Researcher: The target is a PTS EIIA type-4 domain-containing protein from Bacilli.

Target sequence: MIAILVGSHGNYAKEALKSAEMVIGEQKNTAYFTLTEMMDLSMTIEAAEVAYQSLDKETGTLILTDIVGGTPTNVATVLKKKGKNISLLAGFNMPLLLEALLNREQELEELVVYLKELFEGTLTEII

Starting nanobody, numbered sequentially along the chain: QVQLVESGGGLVQPGGSLRLSCAASGSTSSLFTMGWYRQAPGEQRESVASMYKSGTTYYADSVKGRFTISRDNAKNTVALQMNSLKPEDTAVYYCHADSREFFRRLRYWGQGTQVTVSS

Computed backbone of the complex, before any changes:
């Protein structure tokens, strides 16, 4: 199944995965990395590489990060350049993370198209 | 409940063309995606092409430039134009449609139609 790596400022990625598992149960082949105030870019790259290496990458890897232009996204870009069959989306939310976790039997490219297509529908005004 | 009915399969020579059609009926207003999978003997079912409600499309690498997915907006019908057919395209082709229930994907399948590419 597609590996999912989540990266963020602070504990957002870690807690997002925990919250997703409350909703849909335990998820295999997932990892996270965190930028803390004590870390520089080099330390964050090392943390992300450790997390990435813990994954089963046979069917590809989807990296989700908190914001475009942020350090976690820059770190994920380094991983994408060095690795094979990696896709990177910046700016995920809980519905998008849930759908990513539940639809990992697809090819990685198809999963990315699916997630981009559903994204506008993930924010709903309740009237 | 959604029902899917495929048509248009058959036997064709290499380099030939076929057009598959799939009509959806039943509770179709919530359909998010319609598309095509295929399964050759002894292989797993694989995605061929998909079309989203927005008009966005996906194609497997093996069919890009040769196959075109389209829809008839009036009838909840999706078609697959298959050009430059190769023996490797021989498979049962399945129409599928997806709806979403909250954050969960619900999938519906047609019965399949045989496509055979042979001299």

Modeller: All structures and outcomes here are computed rather than measured, so real binding may differ.

Researcher: Round one makes the binder swaps S30→D + T57→A. What happens?

Modeller: The variant is predicted to bind better and becomes the incumbent, the design that new swaps build on. Neither position 30 in CDR1 nor 57 in CDR2 holds a lasting contact with the target, before or after, so the contacts don't explain the gain.

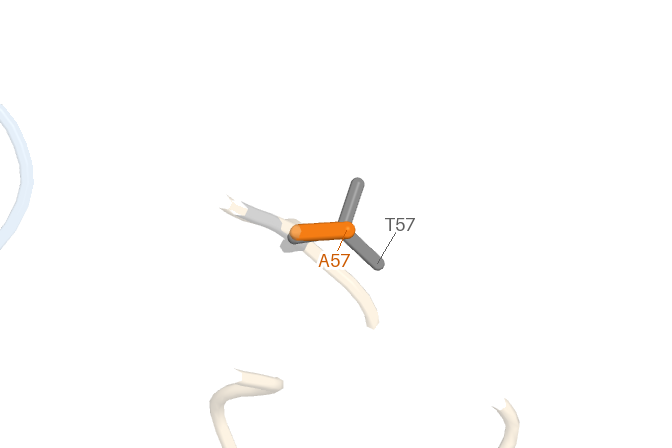
The binder's T57→A, with the old side chain gray and the new one orange; target residues, blue in close-ups, are too distant to appear. Only one of the repeated predictions is pictured each time, with dashes for its possible hydrogen bonds; the text follows the consensus of the predictions, so the two can differ.

Researcher: What about T56→S + F102→L + F103→Y?

Modeller: That is predicted to bind worse, so the incumbent stays. Serine 56 keeps threonine's hydrogen bond and packing with target E117. In CDR3, either residue at 102 only grazes target E99. Tyrosine 103 still covers the target's hydrophobic V23, I24, L98 and L102 but loses phenylalanine's contact with E99. No single swap can be blamed.

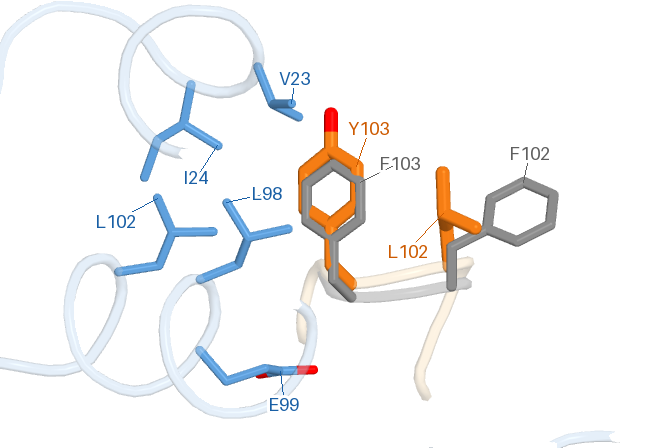
The binder's F103→Y + F102→L beside target V23, I24, L98, E99 and L102.

Researcher: And T56→Y + F103→M?

Modeller: It is predicted to bind far worse and is dropped. No reliable bound arrangement emerges, so the new contacts are unknown. Tyrosine may be too bulky to reproduce threonine's bond to target E117, and flexible methionine may cover the hydrophobic patch less well than a ring.

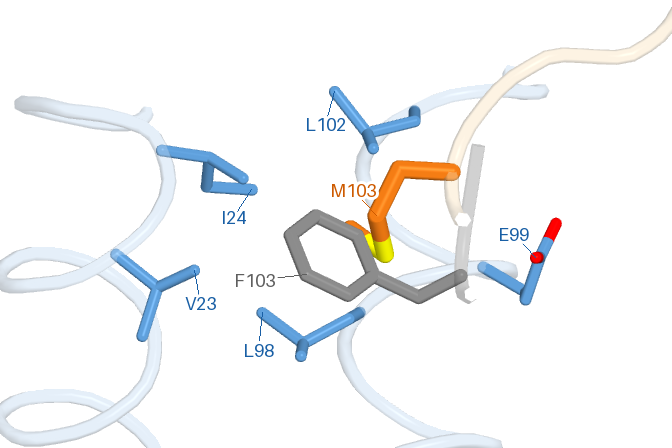
The binder's F103→M with target V23, I24, L98, E99 and L102.

Researcher: Round four tries Y58→F + F103→I + R104→M.

Modeller: The incumbent holds, as this is predicted to bind much worse. In CDR2, phenylalanine 58 still rests against target E109 and E110 and adds V113. Isoleucine 103 keeps target L98 and L102 but loses V23, I24 and E99, while methionine 104 gives up arginine's faint contacts with target I24, E99 and L102. Poorer coverage of the hydrophobic patch is a plausible cause, though it isn't isolated.

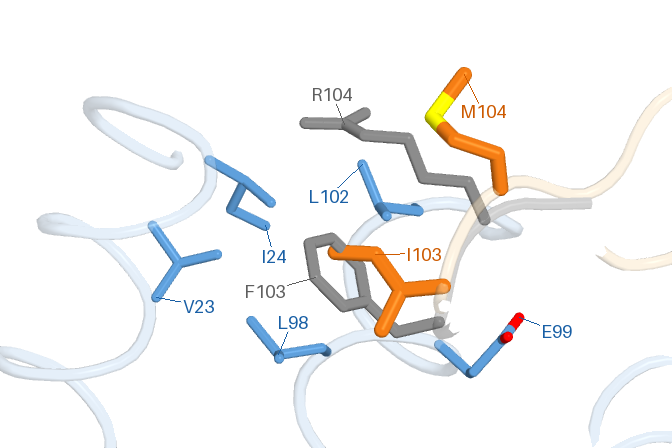
The binder's F103→I + R104→M near target V23, I24, L98, E99 and L102.

Researcher: How does S54→T + F102→L fare?

Modeller: Predicted binding is about the same, and neither swap is kept. At CDR2 position 54, threonine has a hydroxyl just as serine does, and the hydrogen bond to target E117 persists. Leucine 102, like phenylalanine, merely brushes target E99.

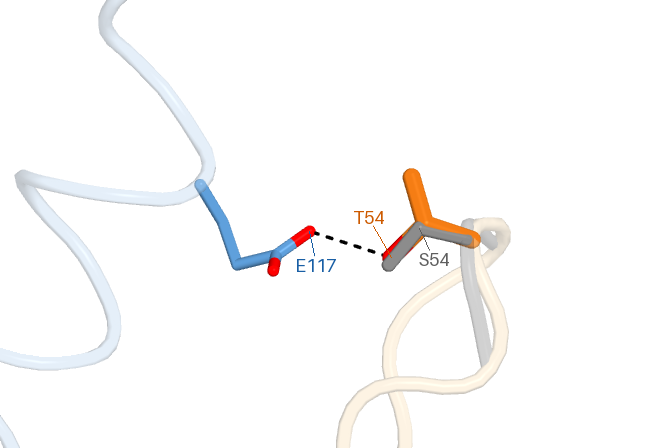
The binder's S54→T beside target E117.

Researcher: And S54→T + T56→S?

Modeller: This pair is predicted to bind worse and is set aside. Both positions still hydrogen-bond to target E117, and 56 still lies against it, so the contacts offer no explanation. Shifting a methyl group between the positions might subtly alter the loop's fit.

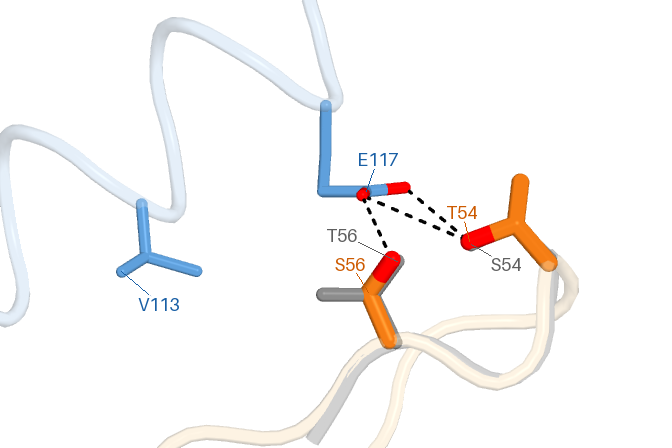
The binder's T56→S + S54→T with target V113 and E117.

Researcher: Round seven is F103→Y + R107→H.

Modeller: It is predicted to bind better and takes over as incumbent. Tyrosine keeps an aromatic ring against target V23, I24, L98 and L102, though the E99 contact goes. CDR3 position 107 has no stable contact as either residue. Since F103→Y also appears in round two's losing combination, the ring seems tolerated, but neither swap can claim the gain alone.

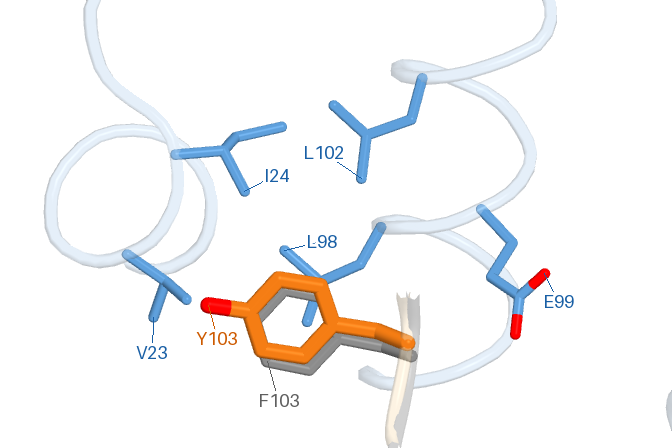
The binder's F103→Y among target V23, I24, L98, E99 and L102.

Researcher: What does S54→R + R100→M do?

Modeller: The result is predicted to bind far worse and is discarded. In the incumbent, S54 hydrogen-bonds to target E117, while R100 in CDR3 forms a salt bridge with target E99 and leans on L118. The variant can't be placed with confidence. Methionine has no charge for that bridge, and arginine may be too long for serine's place, despite the acidic partner.

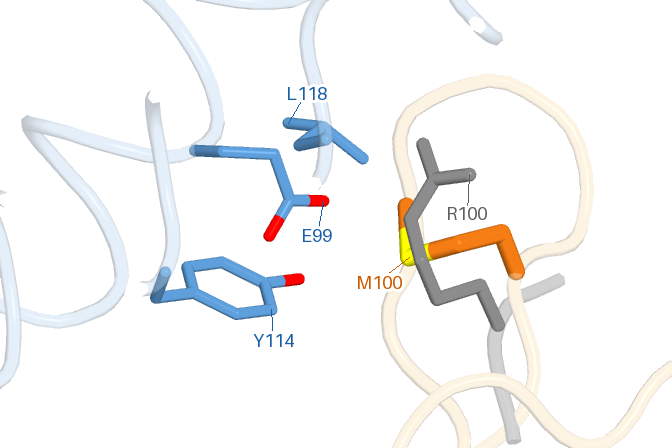
The binder's R100→M with target E99, Y114 and L118.

Researcher: Next comes T56→K + R100→W.

Modeller: This is also predicted to bind far worse, leaving the incumbent unchanged. How it would sit is uncertain. Tryptophan cannot replace arginine's charge pairing with target E99, and lysine puts a long, flexible chain where a short hydroxyl meets target E117. Either could be responsible.

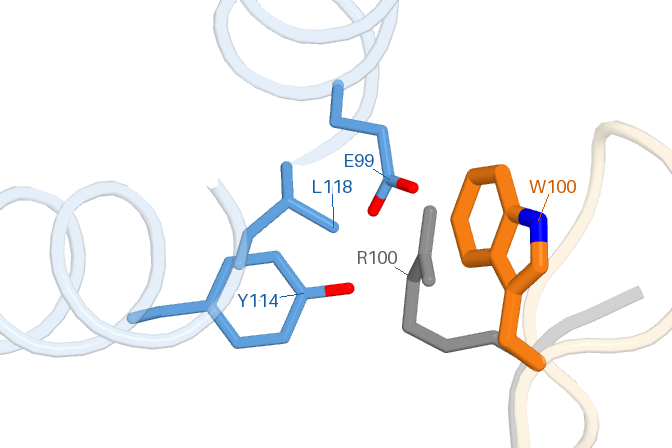
The binder's R100→W, overlaid on the incumbent's pose, with target E99, Y114 and L118.

Researcher: What about F32→A + Y103→F in round ten?

Modeller: It is predicted to bind much worse and isn't kept. F32 in CDR1 nestles against target Y114, E117 and L118, whereas alanine keeps no steady hold. Phenylalanine 103 retains target V23, L98 and L102 but loses I24. Earlier incumbents carry that phenylalanine, so I suspect mainly the missing ring at 32.

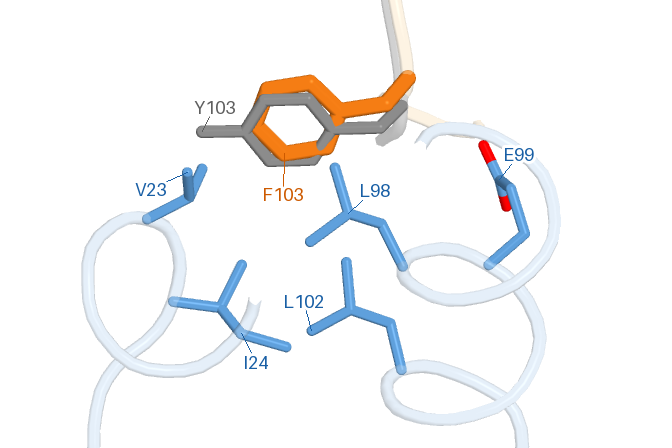
The binder's Y103→F beside target V23, I24, L98, E99 and L102.

Researcher: And Y52→R + S99→E + Y103→M?

Modeller: The incumbent stays, because these are predicted to bind far worse together. Binder Y52 in CDR2 lies against target V113, Y114 and E117, binder Y103 covers the hydrophobic patch, and binder S99 in CDR3 has no regular partner. The variant has no dependable placement. Losing both rings may be costly, and an added negative charge may suit this acidic surface poorly.

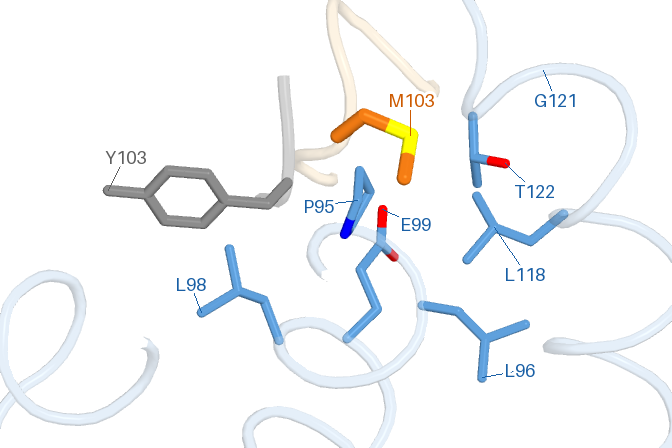
The binder's Y103→M, overlaid on the incumbent's pose, with target P95, L96, L98, E99, L118, G121 and T122.

Researcher: Round twelve combines T56→R + R100→M.

Modeller: That design is predicted to bind far worse and is dropped. Its position is unresolved, so I can only reason from the old hydrogen bond to target E117 and salt bridge to target E99. Each replacement of binder R100 fares badly, suggesting the bridge matters, but each also comes with a long, positive residue at 54 or 56.

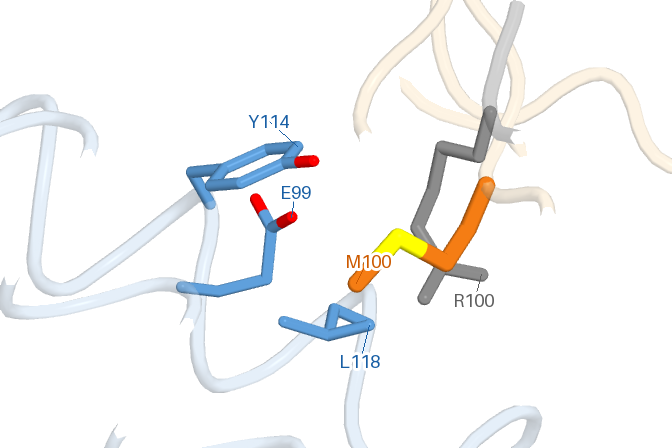
The binder's R100→M near target E99, Y114 and L118.

Researcher: How about S54→L + Y103→S?

Modeller: Predicted binding is far worse, so neither carries forward. There is no trustworthy complex to inspect. Leucine lacks the hydroxyl that bonds to target E117, and serine is probably too small and polar to cover target V23, I24, L98 and L102 as tyrosine does.

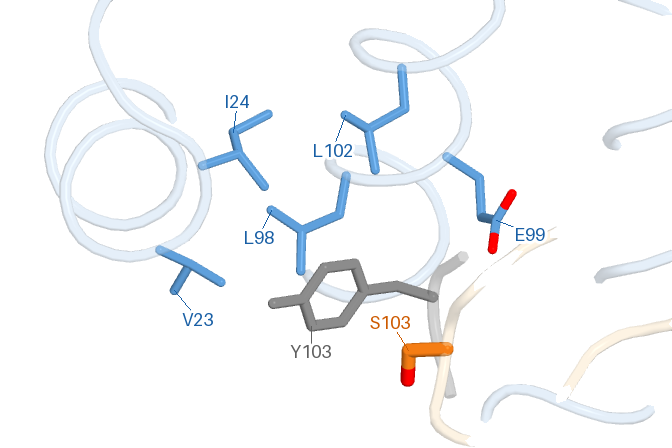
The binder's Y103→S with target V23, I24, L98, E99 and L102.

Researcher: And T56→Y + Y58→F?

Modeller: This variant is predicted to bind much worse, and the incumbent remains. Tyrosine 56 meets target V113 instead of bonding to and resting on E117. Phenylalanine 58 still contacts target E109 and E110, but the salt bridge from binder framework K64 to target E109 disappears. Those lost polar links may explain the drop, though the swaps' effects can't be separated.

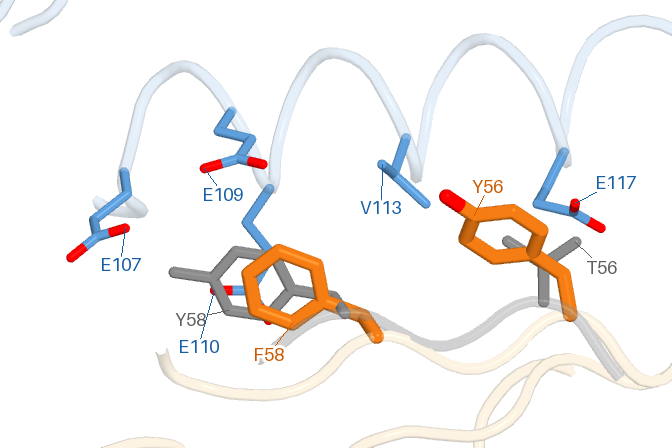
The binder's Y58→F + T56→Y with target E107, E109, E110, V113 and E117.

Researcher: Round fifteen tries T28→V + T56→S + E101→V.

Modeller: The combination is predicted to bind better and becomes the incumbent. Serine 56 preserves the hydrogen bond and packing with target E117. Positions 28 in CDR1 and 101 in CDR3 make no lasting contact before or after. Removing a negative charge might help against an acidic surface, but the contacts don't account for the gain, and T56→S also occurs in losing combinations.

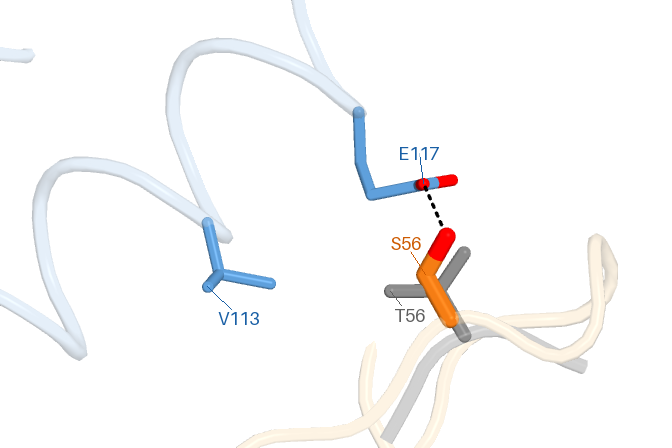
The binder's T56→S beside target V113 and E117.

Researcher: Which design is best overall?

Modeller: This incumbent, which is predicted to bind far better than the start and has a confidently modelled interface. It carries T28→V + S30→D + T56→S + T57→A + E101→V + F103→Y + R107→H.

Final sequence: QVQLVESGGGLVQPGGSLRLSCAASGSVSDLFTMGWYRQAPGEQRESVASMYKSGSAYYADSVKGRFTISRDNAKNTVALQMNSLKPEDTAVYYCHADSRVFYRRLHYWGQGTQVTVSS

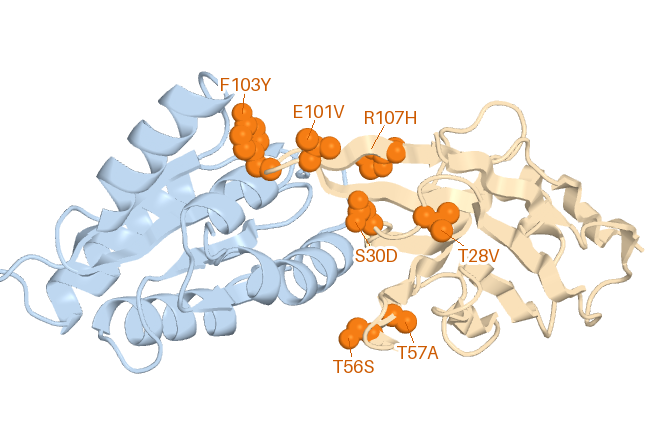
The whole final complex, with the target pale blue, the binder pale orange and side chains that differ from the start as orange spheres.

Researcher: So what does this target want from a binder?

Modeller: The predictions favor aromatic rings on its hydrophobic surfaces: tyrosine or phenylalanine at binder 103 over target V23, I24, L98 and L102, and binder F32 and Y52 around target Y114.

For its glutamates, they favor polar or positive partners. Small hydroxyl residues at binder 54 and 56 bond to target E117, binder R100 pairs with target E99, and binder K64 with target E109. Binder Y58 rests on target E109 and E110. Binder S47 bonds to target E110 and binder R105 to target N103 and Q106, though no swap tests 47, 64 or 105.

They disfavor combinations that strip those rings, put bulky residues at 54 or 56, remove the charge at 100 or drop the hydroxyl at 58. Because swaps always come in groups, these preferences are inferences. Every predicted gain keeps the interface's chemistry largely intact while changing residues outside the direct contacts.